# A helical minibinder against a polyketide cyclase, variant by variant

The starting design was an 84-residue minibinder that laid three helices against its target, a polyketide cyclase from Archangiaceae.

Target sequence: MALEFTVRKEIAASPERVFDALKDLDAASRWMPNFVGIEKLTPGRFGVGTKWRETRRMFGRDASELFEVTGLEPSKSLELYVDGTQGSSKRGHYRFRYRLEPSGGKTALTMEAEIGGMGFILELFGRFLLGSFKKAIISDLEAMAGYIEGSKKA

Starting design: PPLDASGMTAAEREASDRQISKDYKELMRLMEKLLAEGRAEVRAAGGAPPPIPRRVARGILKTPDFREWQRLHRRLMAAEEKRQ

Structure prediction before any mutation:
């Protein structure tokens, strides 16, 4: 069984600015809720194969996950994969697909999430946990949007 | 005494941290217990492969342990939201 959901957010900035924020790991501390740290694991420019370990404070504890860029089209889309077996989840995987479309001087952001490989946990607890996970993603996107919209054009 | 962005004093924040840690430990304990009970019921029913029989799922969801898990989950989510 896999859980899937979609979140949409209109952001008052160009797709280029939104994409720049999505890929800017150095700026993450300025907007990410409950941010603890990012450890970059691959050298070079942000692109397919870029990996980092992202740690957030959750329920009084640090929770860490290994992120990898698995798809990228500049200013149009970004796909991230999280191997939960290499992080605090201890099992499963997550896939996040961002799509950016121009919308009257703004950006229509669509994020599709897939959670899989969790076994019995998803079969028993999935419908009760999905709302919480979706809410956390919405909180992230709201924070990122506020950060982008509060920044002046470079 | 000074308040933080969520309207709590330092003492109130420390108490909230202790309660969050306690609630999280109990949440995880109940989840592990319920998972173990579910696996045991699947084994007793002949080891049915996924998806879990609806009878097994419904039985677990009606237990006091599951109701407590839900209560703790909602409380933890509310506390997390307040602290942002």
């Amino acid at each position: 069984m896999a859980l899937e959901f979609t979140v949409r957010k209109e952001i008052a900035a160009s797709p280029e600015r939104v994409f720049d924020a999505l890929k800017d790991l150095d700026a993450a501390s300025r907007w990410m809720p409950n941010f603890v740290g990012i450890e970059k694991l691959t050298p070079g420019r942000f692109g397919v194969g870029t990996k980092w370990r992202e740690t957030r404070r959750m329920f009084g504890r640090d929770a860490s996950e290994l992120f990898e860029v698995t798809g990228l089209e500049p200013s149009k889309s970004l796909e991230l994969y999280v191997d939960g077996t290499q992080g605090s989840s201890k099992r499963g995987h997550y896939r996040f697909r961002y799509r950016l479309e121009p919308s009257g001087g703004k950006t229509a952001l669509t994020m599709e999430a897939e959670i899989g490989g969790m076994g019995f946990i998803l079969e028993l607890f999935g419908r009760f946990l999905l709302g919480s996970f979706k809410k956390a993603i919405i909180s992230d996107l709201e924070a990122m949007a506020g950060y982008i919209e509060g920044s002046k054009k470079a | 005494p000074p308040l933080d962005a969520s309207g709590m004093t330092a003492a109130e924040r420390e108490a909230s941290d202790r309660q969050i840690s306690k609630d999280y430990k109990e949440l995880m304990r109940l989840m592990e217990k319920l998972l173990a009970e579910g696996r045991a019921e699947v084994r007793a029913a002949g080891g049915a492969p996924p998806p879990i029989p609806r009878r097994v799922a419904r039985g677990i969801l009606k237990t006091p342990d599951f109701r407590e898990w839900q209560r703790l989950h909602r409380r933890l989510m509310a506390a997390e939201e307040k602290r942002q």

The binder covered two main patches. One was a helical stretch of the target rich in hydrophobic side chains, including F120, L124, F125 and F128, which all three binder helices reached. The other was a target loop carrying F59, surrounded by the binder's I20, Y24, L76, M77 and E80.

All structures and effects on binding described here were computed, not measured. Each variant was built on the best design so far, which we will call the working design, and was compared with it.

## 1. Positions 31 and 69

The first variant combined M to V at position 31 with W to I at position 69, and predicted binding was reduced. In the binder's third helix, W69 had lain against target F125, F128 and L129, whereas isoleucine made no lasting contact. In the first helix, V31 still reached target F125. Losing the broad aromatic ring was a plausible cause, though the two mutations were not separated.

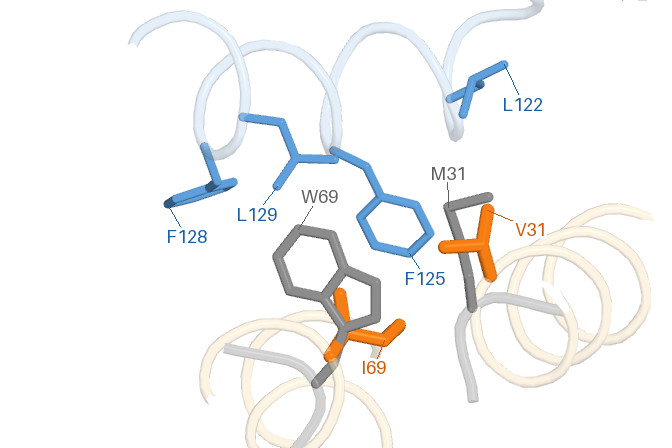
M to V at position 31 and W to I at position 69 near target F125, F128 and L129, with old side chains gray, new ones orange and target residues blue. The close-ups each come from a single predicted structure, whose polar contacts are dashed; the discussion ignores those that don't recur across predictions.

## 2. Position 20

Changing I to S at position 20, in the first helix, improved predicted binding. Serine still touched target F59, and its neighbors gained contacts: binder D17 formed a salt bridge with target R57 and met G60, while binder S21 made a backbone hydrogen bond to F59. A smaller side chain may have let the helix settle against the loop. This variant became the working design.

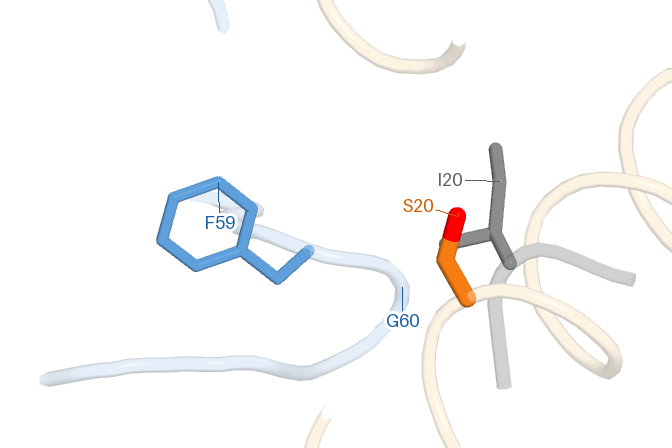
I to S at position 20, beside target F59 and G60.

## 3. Position 76

With L to F at position 76, predicted binding was greatly reduced. Both side chains met target F59 from the third helix, but the backbone hydrogen bond from binder S21 disappeared. Two aromatic rings can pair well when they have room; here the added bulk probably crowded the loop. L76 stayed.

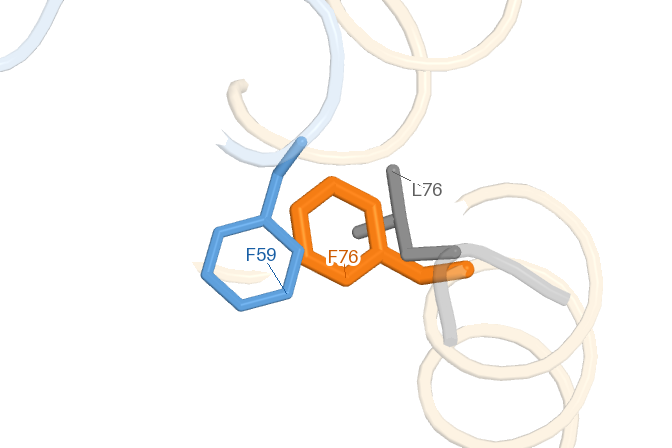
L to F at position 76, beside target F59.

## 4. Position 24

Y to F at position 24 left predicted binding essentially unchanged. The ring, on the first helix, still rested on target F59 and R61, although removing the hydroxyl ended a hydrogen bond to R61. That bond apparently contributed little. The working design kept its tyrosine.

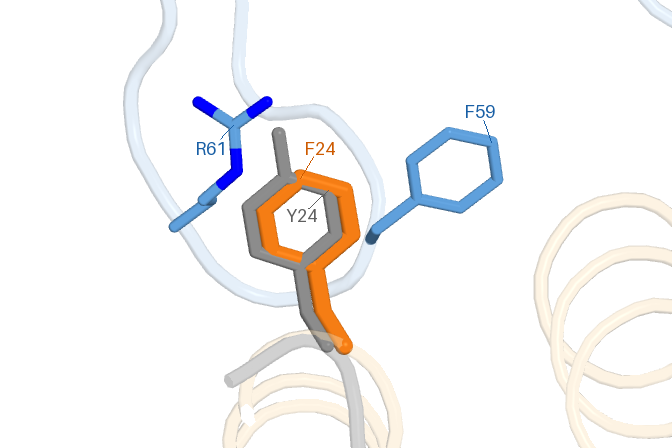
Y to F at position 24, with target F59 and R61.

## 5. Position 70

Next came Q to A at position 70, which made no real difference to predicted binding. The glutamine, in the third helix, had only grazed target F128, so there seemed little to lose when alanine fell out of reach. The mutation was not retained.

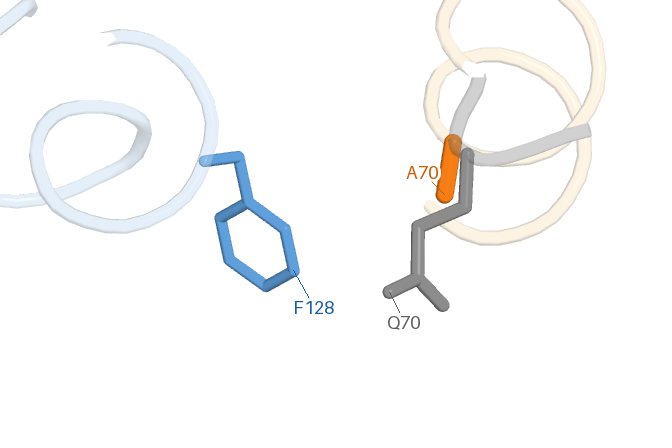
Q to A at position 70, near target F128.

## 6. Positions 20 and 24

Together, S to V at position 20 and Y to V at position 24 sharply reduced predicted binding. Both valines touched target F59, but binder D17 lost its hold on target R57 and G60, and binder S21 lost its backbone hydrogen bond. Valine is bulkier than serine, offers less surface than tyrosine and is a poor helix former, so either mutation could have been responsible.

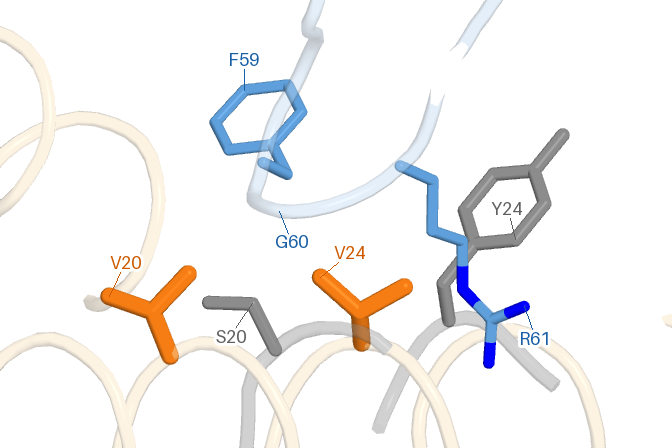
S to V at position 20 and Y to V at position 24, with target F59, G60 and R61.

## 7. Position 52

Predicted binding held about steady after I to N at position 52. This second-helix isoleucine had contacted target F120, E123 and L124, with a backbone hydrogen bond to E123, and asparagine kept none of that. Binder A57 came against E123, perhaps compensating. The working design stayed as it was.

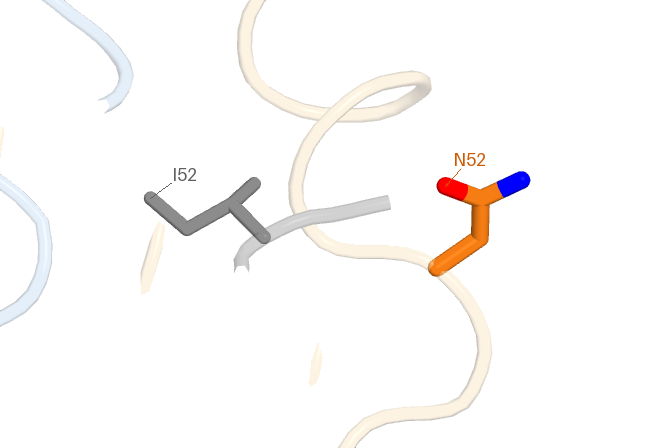
I to N at position 52, with the old binder laid onto the new pose and no target residue near enough to draw.

## 8. Position 17

D to I at position 17, in the first helix, left predicted binding roughly unchanged. The salt bridge to target R57 vanished, contact with target G60 became marginal, and binder S21 lost its hydrogen bond to target F59. These contacts had arrived with S20, yet they apparently did not account for its benefit. D17 remained.

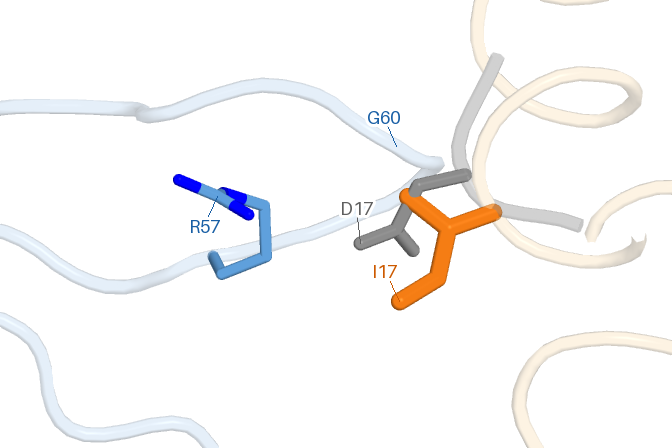
D to I at position 17, near target R57 and G60.

## 9. Positions 34 and 35

Pairing L to F at position 34 with L to K at position 35 reduced predicted binding. In the first helix, F34 kept target F125 and added F120. However, L35 had touched target F120, I121, L124 and F125, and lysine retained only F120 while bringing its positive charge near target R91. Lost hydrophobic contact and charge repulsion were likely costs, although an effect of F34 could not be excluded.

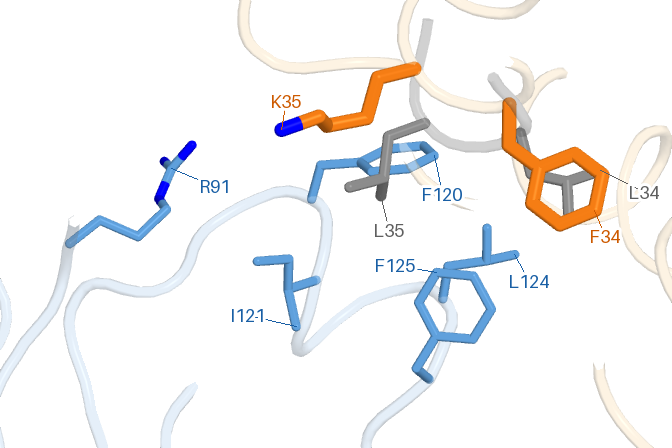
L to F at position 34 and L to K at position 35, with target R91, F120, I121, L124 and F125.

## 10. Positions 24 and 31

When Y to F at position 24 was joined by M to Q at position 31, predicted binding stayed about the same. F24 again lacked the hydrogen bond to target R61, and Q31 lay against target F125 as methionine had. Glutamine is polar but similar in length, which may have sufficed. Neither mutation was kept.

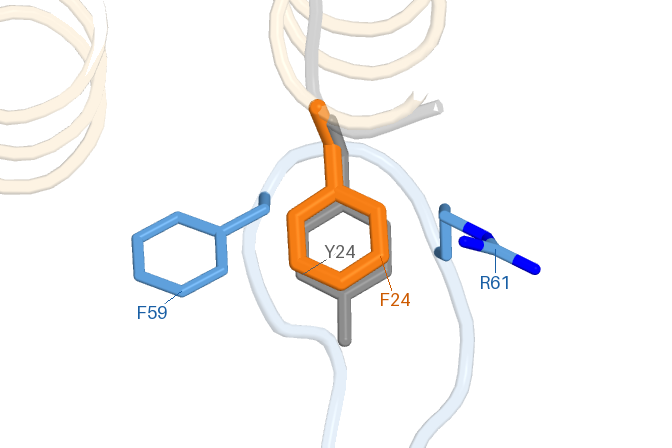
Y to F at position 24, beside target F59 and R61.

## 11. Positions 69 and 83

A variant carrying W to I at position 69 and R to M at position 83 showed reduced predicted binding. This time I69 reached target F125 and F128, but neither it nor binder H73 touched target L129. Binder R83 had merely brushed target F59 and G60, and methionine made no stable contact. Both variants lacking W69 had now suffered, suggesting that the large ring mattered, though it was never changed alone.

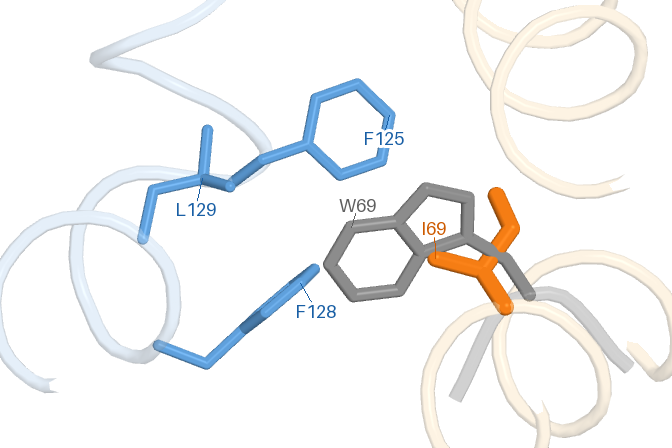
W to I at position 69, with target F125, F128 and L129.

## 12. Positions 52 and 61

I to L at position 52 and L to Q at position 61, both in the second helix, together improved predicted binding. L52 gave up the isoleucine's contacts, while binder A57 settled against target E123 and L124. Q61 preserved the leucine's contact with target F128 and added a hydrogen bond to the backbone of target L124, which a hydrocarbon side chain cannot make. That bond may have helped, but neither mutation was tested alone. Both entered the working design.

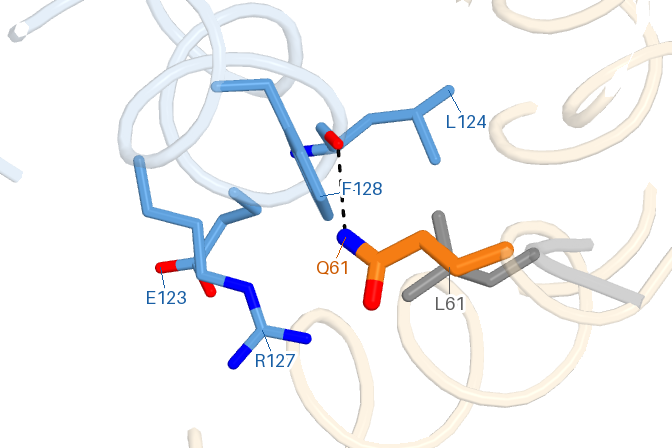
L to Q at position 61, with target E123, L124, R127 and F128.

## 13. Positions 31 and 51

M to Q at position 31 with P to E at position 51 left predicted binding much as before. Q31 lost target I121 but held on to F125. Position 51, in a binder loop, had no persistent contact with either side chain, which probably explained its tolerance. The pair was set aside.

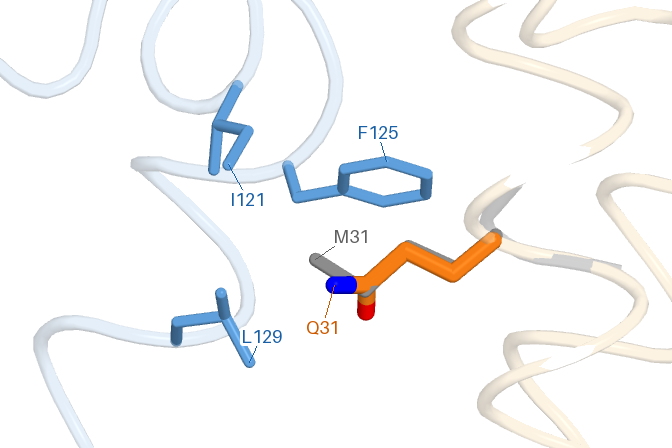
M to Q at position 31, near target I121, F125 and L129.

## 14. Position 35

After L to V at position 35, predicted binding was effectively unchanged. Leucine had reached target F120, I121 and F125, whereas valine reached only I121. The contacts did not explain this tolerance, though valine, unlike the earlier lysine, kept the site nonpolar. L35 was retained.

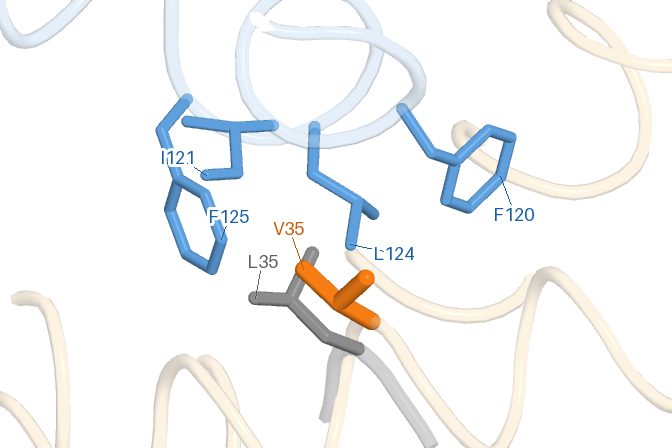
L to V at position 35, with target F120, I121, L124 and F125.

## 15. Position 38

G to M at position 38 improved predicted binding. Glycine, lacking a side chain, had scarcely met target F120. Methionine extended from the first helix to target F120, E123 and L124, and binder V42 also came against F120. The flexible, nonpolar chain probably filled an empty space, and replacing glycine may also have steadied the helix. M38 joined the working design.

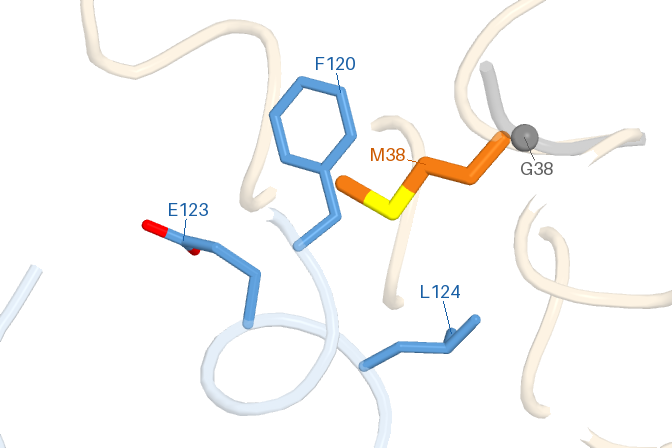
G to M at position 38, with target F120, E123 and L124.

## 16. Position 31

On its own, M to Q at position 31 had no appreciable effect on predicted binding. Either side chain rested on target F125, supporting the idea that this contact did not require methionine. The working design kept M31.

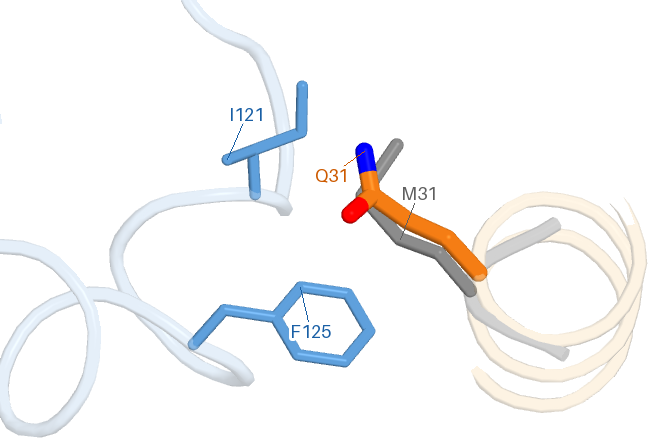
M to Q at position 31, beside target I121 and F125.

## 17. Positions 38 and 48

With M to V at position 38 and A to S at position 48, predicted binding was reduced. Valine touched target F120 and L124 but no longer E123, and binder Q61 lost a hydrogen bond to target R127. Position 48, in a loop, skimmed F120 before and after. The shorter reach at position 38 seemed the likelier cause, although the pairing left that unproven.

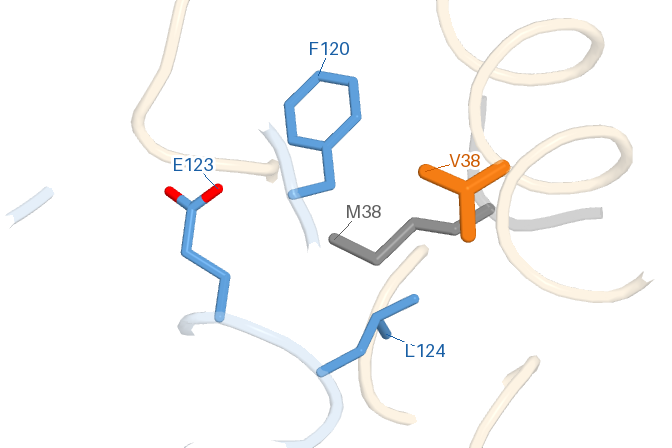
M to V at position 38, with target F120, E123 and L124.

## 18. Position 81

A charge reversal, E to K at position 81, left predicted binding about level. In the starting design this third-helix glutamate had formed a salt bridge with target K135, but in the working design the two hardly met. Lysine made no lasting contact, so little seemed to be at stake. E81 stayed.

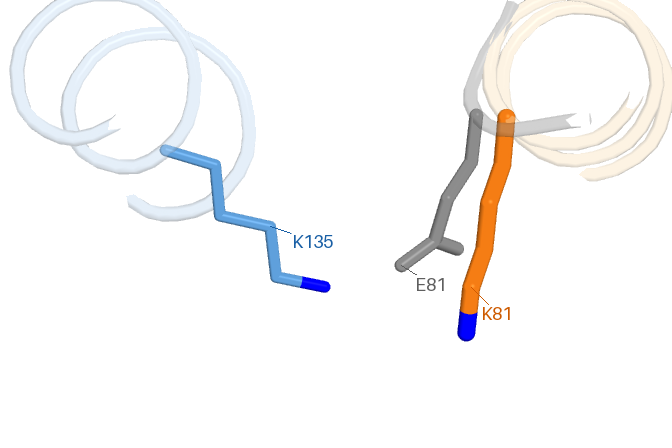
E to K at position 81, near target K135.

## 19. Positions 32 and 84

Combining E to Y at position 32 with Q to G at position 84 left predicted binding virtually unchanged. In the first helix, tyrosine replaced a salt bridge to target R91 with a hydrogen bond, perhaps a fair exchange. At the binder's end, glycine shed faint contacts with target P33, N34 and S139. Neither mutation was adopted.

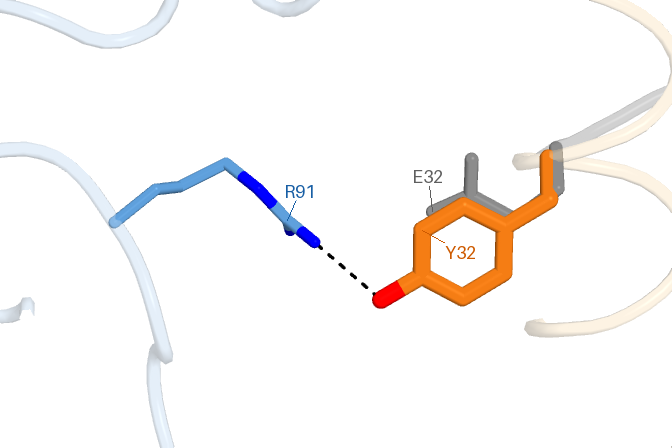
E to Y at position 32, beside target R91.

## What the predictions favored

The best design overall was variant 15, which differed from the start by S20, M38, L52 and Q61. Its predicted binding was greatly improved over the starting design, and its interface was modelled with confidence.

Final design: PPLDASGMTAAEREASDRQSSKDYKELMRLMEKLLAEMRAEVRAAGGAPPPLPRRVARGIQKTPDFREWQRLHRRLMAAEEKRQ

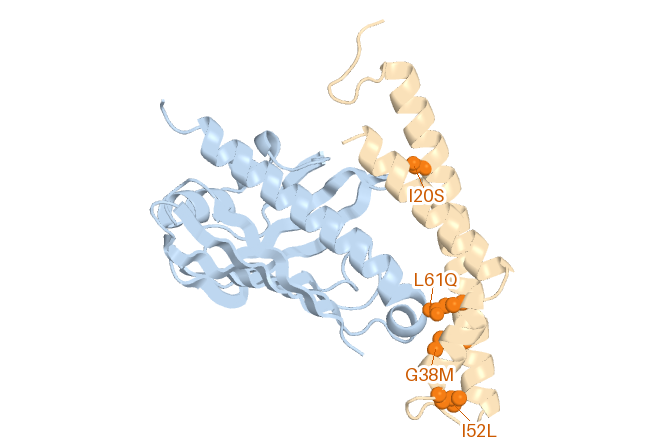
The whole final complex, with the target pale blue, the binder pale orange and side chains that differ from the start as orange spheres.

Around target F59, the predictions favored a close fit without crowding: a small serine at binder position 20, leucine at 76, and an aromatic ring at 24, with or without its hydroxyl.

Along the target's hydrophobic helical stretch, they favored a long nonpolar side chain at binder position 38. Paired mutations, which gave less certain evidence, also supported tryptophan at 69, a nonpolar residue at 35, and glutamine at 61, where it could hydrogen bond to the target's L124 backbone and R127. Binder position 31 accepted methionine or glutamine, while the salt bridges from 17 and 32 and the contacts from 52, 70 and 81 appeared dispensable.

The clearest thing to avoid was extra bulk beside target F59, whether phenylalanine at binder position 76 or isoleucine at 20. More tentatively, the predictions argued against valines at both 20 and 24, a positive charge at 35 near target R91, and short, branched side chains in place of M38 or W69.